A leucine at the end of a helix sat at the heart of this site, offering a binder both a greasy side chain and a backbone open to hydrogen bonding. It belonged to the Holliday junction resolvase of a Candidatus Bathyarchaeota archaeon, and the binder facing it was a nanobody. Nothing here was tested at the bench: the structures and all effects on binding were computed.

The target sequence: MVREVDKDEIRRWRKRGFYSENALVKLLTKNGYHAVRIPVSNPSLSPLPDVIARKDKHIYAFEVKNASYYAYFPKQQIEKLFRFLDELVPIEKQYKHPITAAHLGKRWIFKEITWADWEKNKIAEKVRILKRDRGNFDLIKGS

The starting nanobody: QVQLVESGGGLVQPGRSLRLSCAASGYDISGKPAAWYRQAPGKQRELVASIVNDDLKMYADSVKGRFTISRDNGKNTVYLQMNSLKPEDTAVYYCNVGFLRYWGQGTQVTVSS

Structure prediction before any mutation:
């Protein structure tokens, strides 16, 4: 934790997704995941997710958005999750979890996108997560 | 210009070990994903191991528990430690960085009695 950084600098970091990505890593770690934030030096050359986590034989790839009321995940960002899991994670698809994670105010809402939907081209041009949504993934249960 | 040079392959008996190295130049591997692939004769290239950062490493089921991917950022080099080698591990092993963009020329591993 940075304790002597001025409040405007902290506000800029929190306004960007770095705060939310770090908060997600802490939340996942507290719940038994081995999680890391992915620092990307050259994002145009790499379809890396914002956060990756492992628990048992399951791998979870997260795109993270921070907003007040709702978040949009363009299909392109969702496709990057699937490409990462398909191309860099050498395990069976049932153990790979592409997840959109919306940090809306003080709440986290998670929506896992299924491999079936992606393979059948049923992914909408964007996934929207509203503050009132329940989500479909419980990180405590891993499902 | 990016170059990847794999080394450390060879002919070994089953049960023995080899350590593959992939020295990169023109590309800084620090904090970036890297992978090892292999291709046996007549088969498609397959992902064997990947490293996203020093703490997150993933392996194909066929090598889990026997192979370890690692890297040394100071030497700009990616490694694959291969223990308890089996004849089915026989293949040309390729290092990959830049998310499928940069490949080495490969190093042959042959496991035979």

Counting straight along each chain, with no antibody numbering scheme, that leucine was target L88. Binder L47, S50 and F99 gathered around it, while binder Y37 and S50 hydrogen-bonded to the backbone of target E87 and L88, respectively.

Let us begin in the binder's CDR2 with M58F, a large predicted gain. The methionine had rested on target I59, V89 and P90; the phenylalanine kept those partners and also reached target F84. A flat, rigid ring probably filled this hydrophobic patch better than a flexible chain. This variant became the current lead.

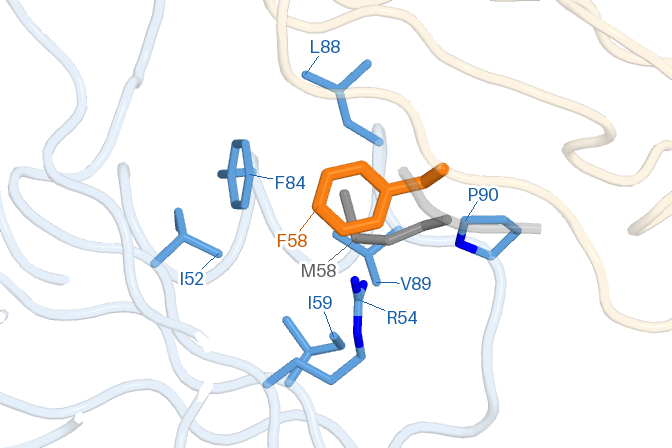
M58F, with the old side chain in gray, the new one in orange, and target residues including I59, F84, V89 and P90 in blue. Each close-up shows one of several predicted models, with close polar atoms joined by dashes; the text follows the consensus of the predictions, so the two can differ.

In CDR3, F99I was computed to be unfavorable. In the current lead, the ring lay against target P47, L48 and L88, whereas isoleucine met only P47 and L88. The smaller, branched side chain apparently could not span the same surface, and F99 stayed.

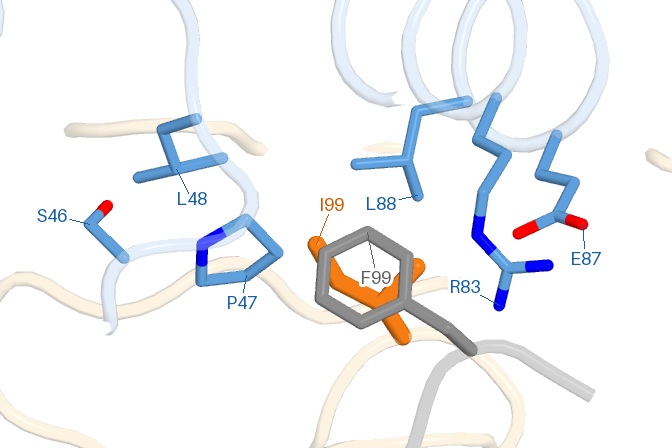
F99I beside target P47, L48 and L88.

With F58Y, the modelled interface deteriorated sharply. Phenylalanine had nestled among target I59, F84, V89 and P90, but the tyrosine variant could not be placed reliably on the target. One plausible reading was that a hydroxyl was costly to bury among such nonpolar neighbors.

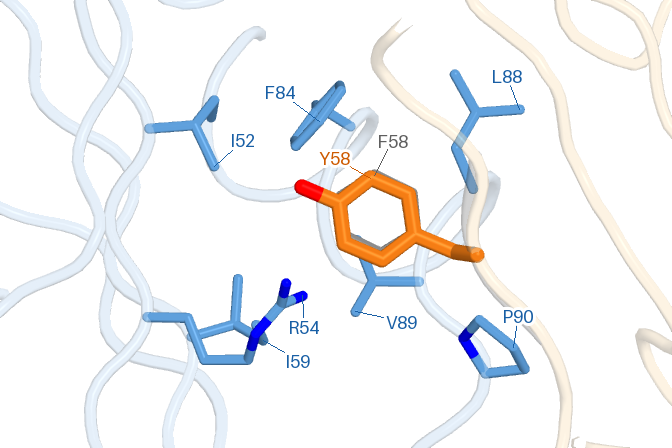
F58Y overlaid on the earlier pose, near target I59, F84, V89 and P90.

F58L, at the same position, brought a large predicted loss. No dependable binding arrangement emerged, so there were no new contacts to inspect. Since methionine and leucine both fell short of phenylalanine, the patch seemed to call for shape and reach as well as greasiness. The current lead kept F58.

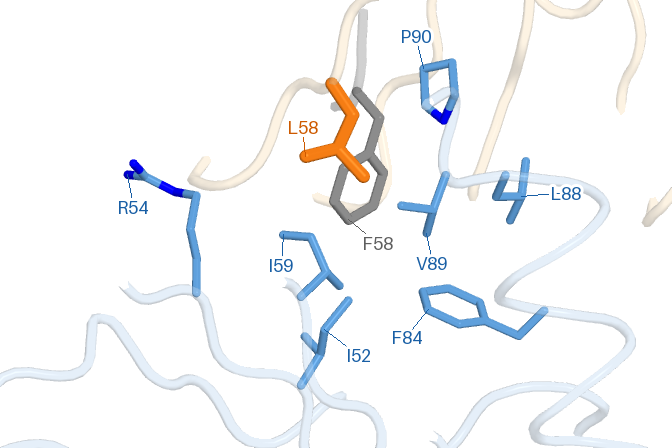
F58L with target I59, F84, V89 and P90.

The CDR3 change R101F came out as strongly unfavorable in the computation and was dropped. The arginine had made no lasting contact with the target, yet with phenylalanine there the nanobody's placement became uncertain. The contacts did not explain this.

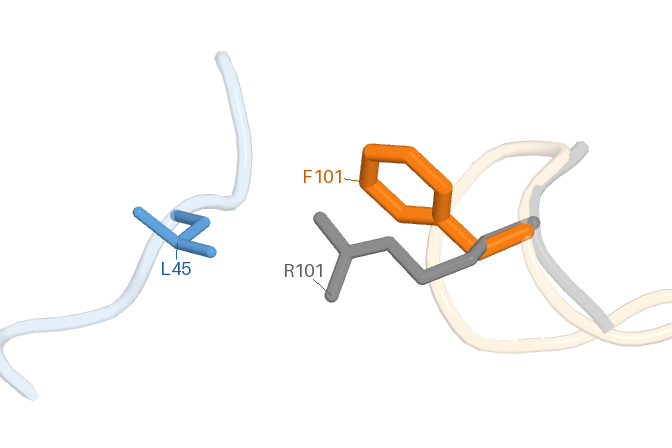
R101F superimposed on the earlier pose, with target L45.

A large predicted loss followed from S50M in CDR2. The serine had leaned on target L88 and hydrogen-bonded to its backbone; the methionine variant found no convincing fit. Losing the hydroxyl, crowding a tight spot, or both could have been responsible. S50 remained.

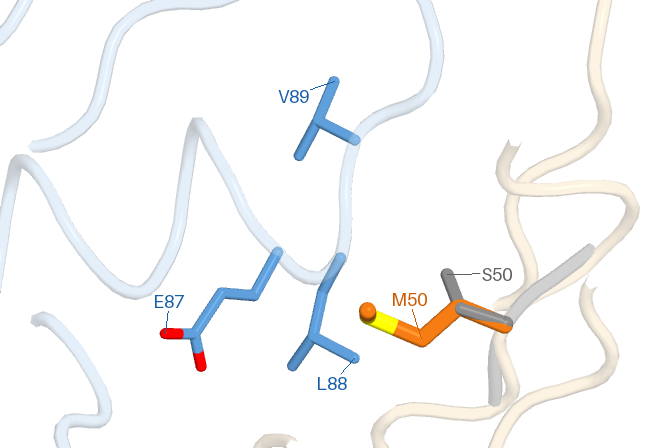
S50M set onto the earlier pose, next to target E87, L88 and V89.

Back in CDR3, F99V made the modelled interface deteriorate severely. Like isoleucine, valine held on to target P47 and L88 but let go of L48, and a new contact between binder R101 and target L45 did not compensate. The decline from phenylalanine to isoleucine to valine suggested that size mattered here, and the ring was retained.

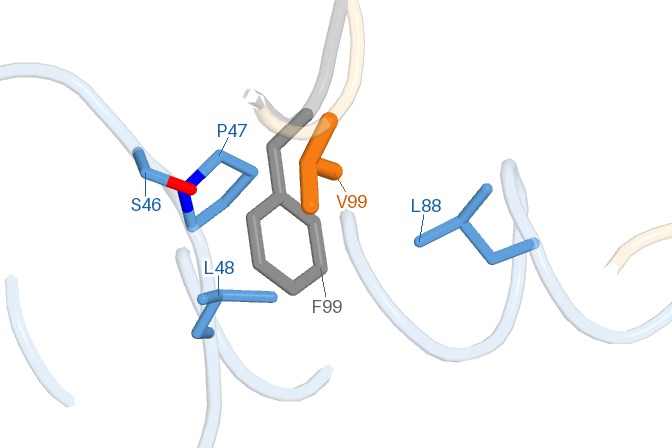
F99V near target P47, L48 and L88, with the old binder overlaid on the new pose.

V52L, in CDR2, left the prediction essentially unchanged. Valine had touched target F84, and leucine added L88 as the nanobody shifted. Binder P33 traded target L88 for I38 and F84, while binder Y37 lost its hydrogen bond to the backbone of target E87 and simply rested against that residue. Gains and losses seemed to cancel, so the current lead stood.

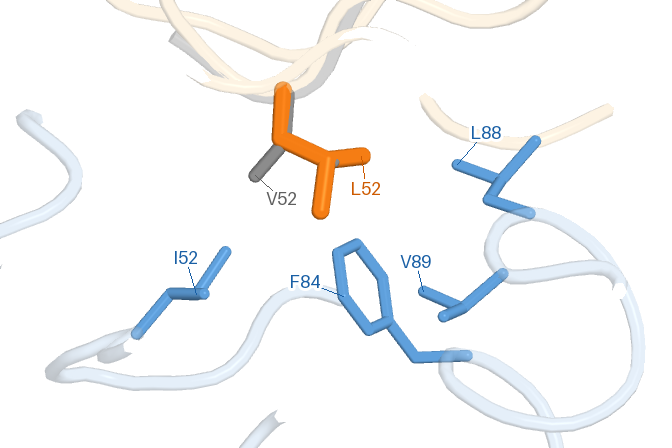
V52L near target F84 and L88, with the old binder superimposed on the new pose.

For V52N, the result was a steep predicted loss. Where valine had met the ring of target F84, the asparagine variant yielded no trustworthy complex. Asparagine is close in size to the tolerated leucine, which pointed to polarity as the likely problem. Valine stayed.

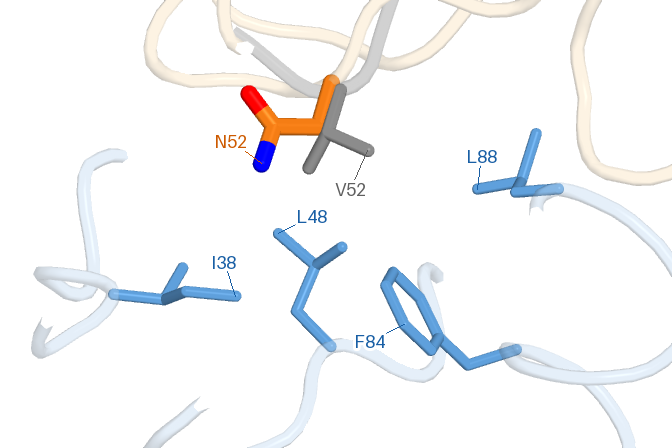
V52N placed on the earlier pose, among target I38, L48, F84 and L88.

In CDR1, A34V was computed to be favorable. The alanine had only grazed target L88, and the valine made no consistent target contact, so the interface offered no direct explanation. Perhaps the larger side chain firmed up the nanobody's own packing. The current lead now carried M58F+A34V.

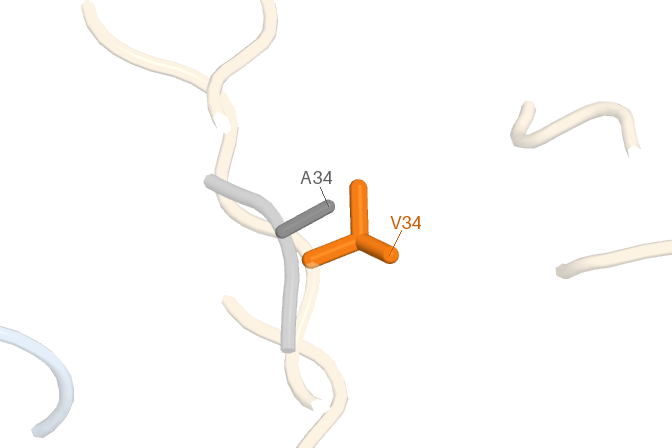
A34V, with no target residue close enough to be drawn.

With L100Q in CDR3, the modelled interface improved. Both side chains lay against target E87, but a polar amide was plausibly a better neighbor for that carboxylate. Next door, binder F99 also gained a backbone hydrogen bond to target R83. The change was carried forward, making the current lead M58F+A34V+L100Q.

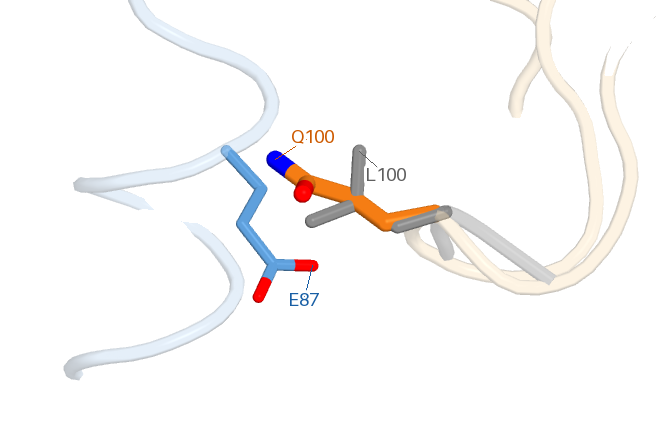
L100Q beside target E87.

G98N, in the same loop, was computed to be about neutral. Neither glycine nor asparagine engaged the target in any sustained way, which fitted that result. The change was not kept.

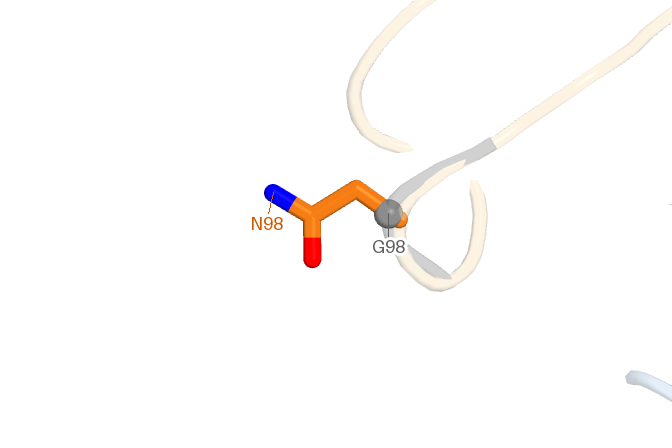
G98N, with no target residue near enough to appear.

Y59N, in CDR2, produced a predicted loss. Either residue merely brushed target P90, and the differences appeared elsewhere: binder V52 lost target L48, binder F58 lost target F84, and binder F99 lost its backbone hydrogen bond to target R83. The tyrosine may have helped hold the binding surface in position, and it stayed.

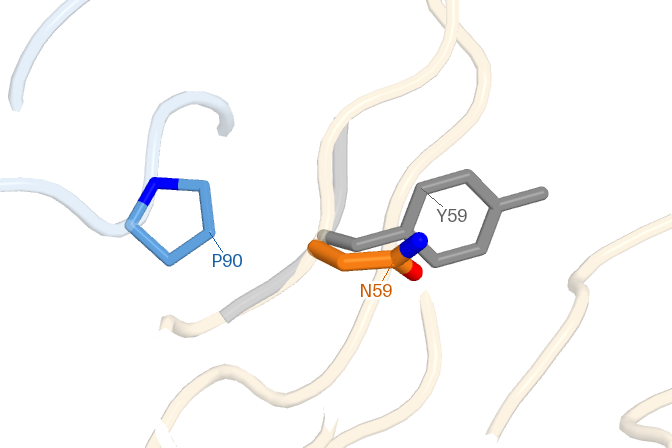
Y59N beside target P90.

After N53T, also in CDR2, the modelled interface was about as good as before. A glancing contact with target P39 disappeared, as did the contact between binder V52 and target L48. Neither seemed to carry much weight, and the current lead was unchanged.

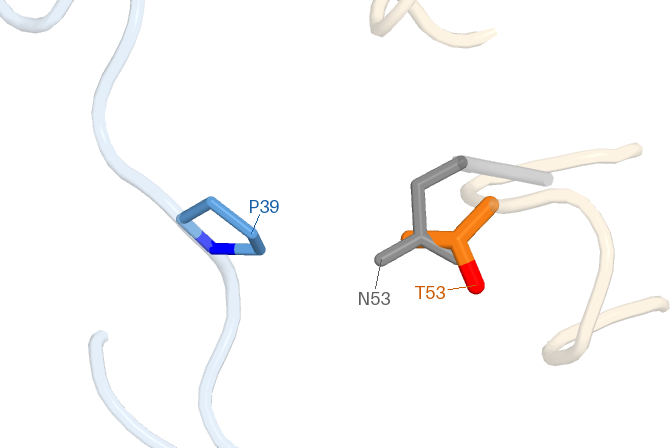
N53T near target P39.

L56Y, further along CDR2, gave a large predicted loss. Leucine had touched only target I52; tyrosine spread across H34, V36, I52, A53 and R54, and hydrogen-bonded to the side chain and backbone of H34. Binder V52 and F58 even picked up target L88 and I52, respectively. But binder L47 came away from target V89, binder F58 left target F84, and the backbone hydrogen bond from binder F99 to target R83 vanished. The bulky ring may have won contacts at the rim by disturbing the fit at the center, and it was not adopted.

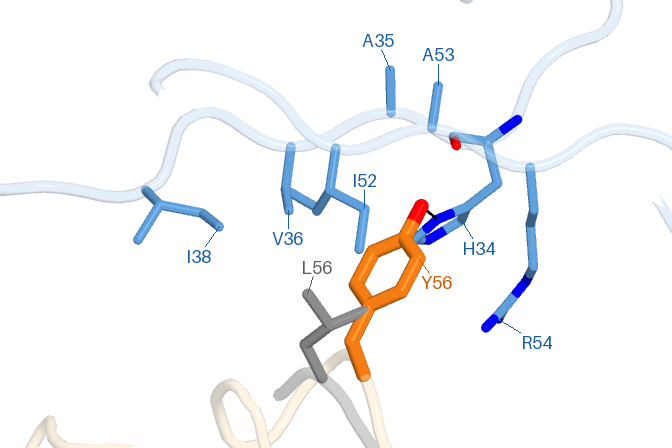
L56Y with target H34, V36, I52, A53 and R54.

The best design overall was therefore M58F+A34V+L100Q, a large predicted gain over the start, with a confidently modelled interface.

Its sequence: QVQLVESGGGLVQPGRSLRLSCAASGYDISGKPVAWYRQAPGKQRELVASIVNDDLKFYADSVKGRFTISRDNGKNTVYLQMNSLKPEDTAVYYCNVGFQRYWGQGTQVTVSS

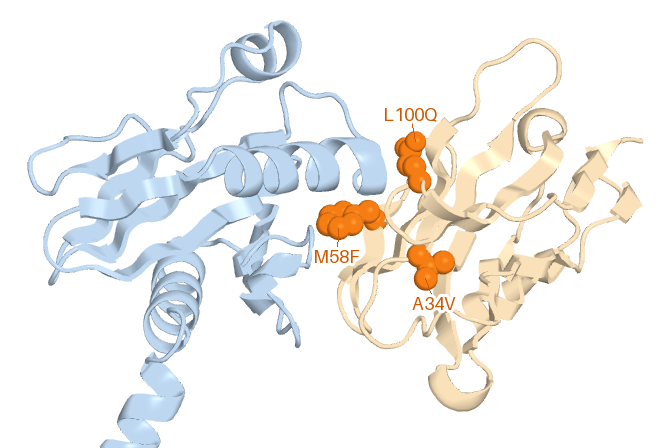
The whole final complex, with the target in pale blue, the binder in pale orange, and binder V34, F58 and Q100 as orange spheres.

So what did this target want from a binder? The predictions favored phenylalanine at binder position 58, against target I59, F84, V89 and P90, and again at position 99, across target P47, L48 and L88. They favored a small serine at binder 50, which together with Y37 hydrogen-bonded to the backbone of target L88 and E87. Around these lay nonpolar support from binder P33, L47 and L56, with valine or leucine at 52. Glutamine at binder 100 was preferred beside target E87, and valine at 34, tyrosine at 59 and arginine at 101 beat the alternatives tried despite little direct contact.

The predictions argued against shrinking either phenylalanine, adding polar groups at binder 52 or 58, and putting a long side chain at 50 or a bulky ring at 56. Above all, they favored a close fit around target F84 and L88 over extra contacts at the edge.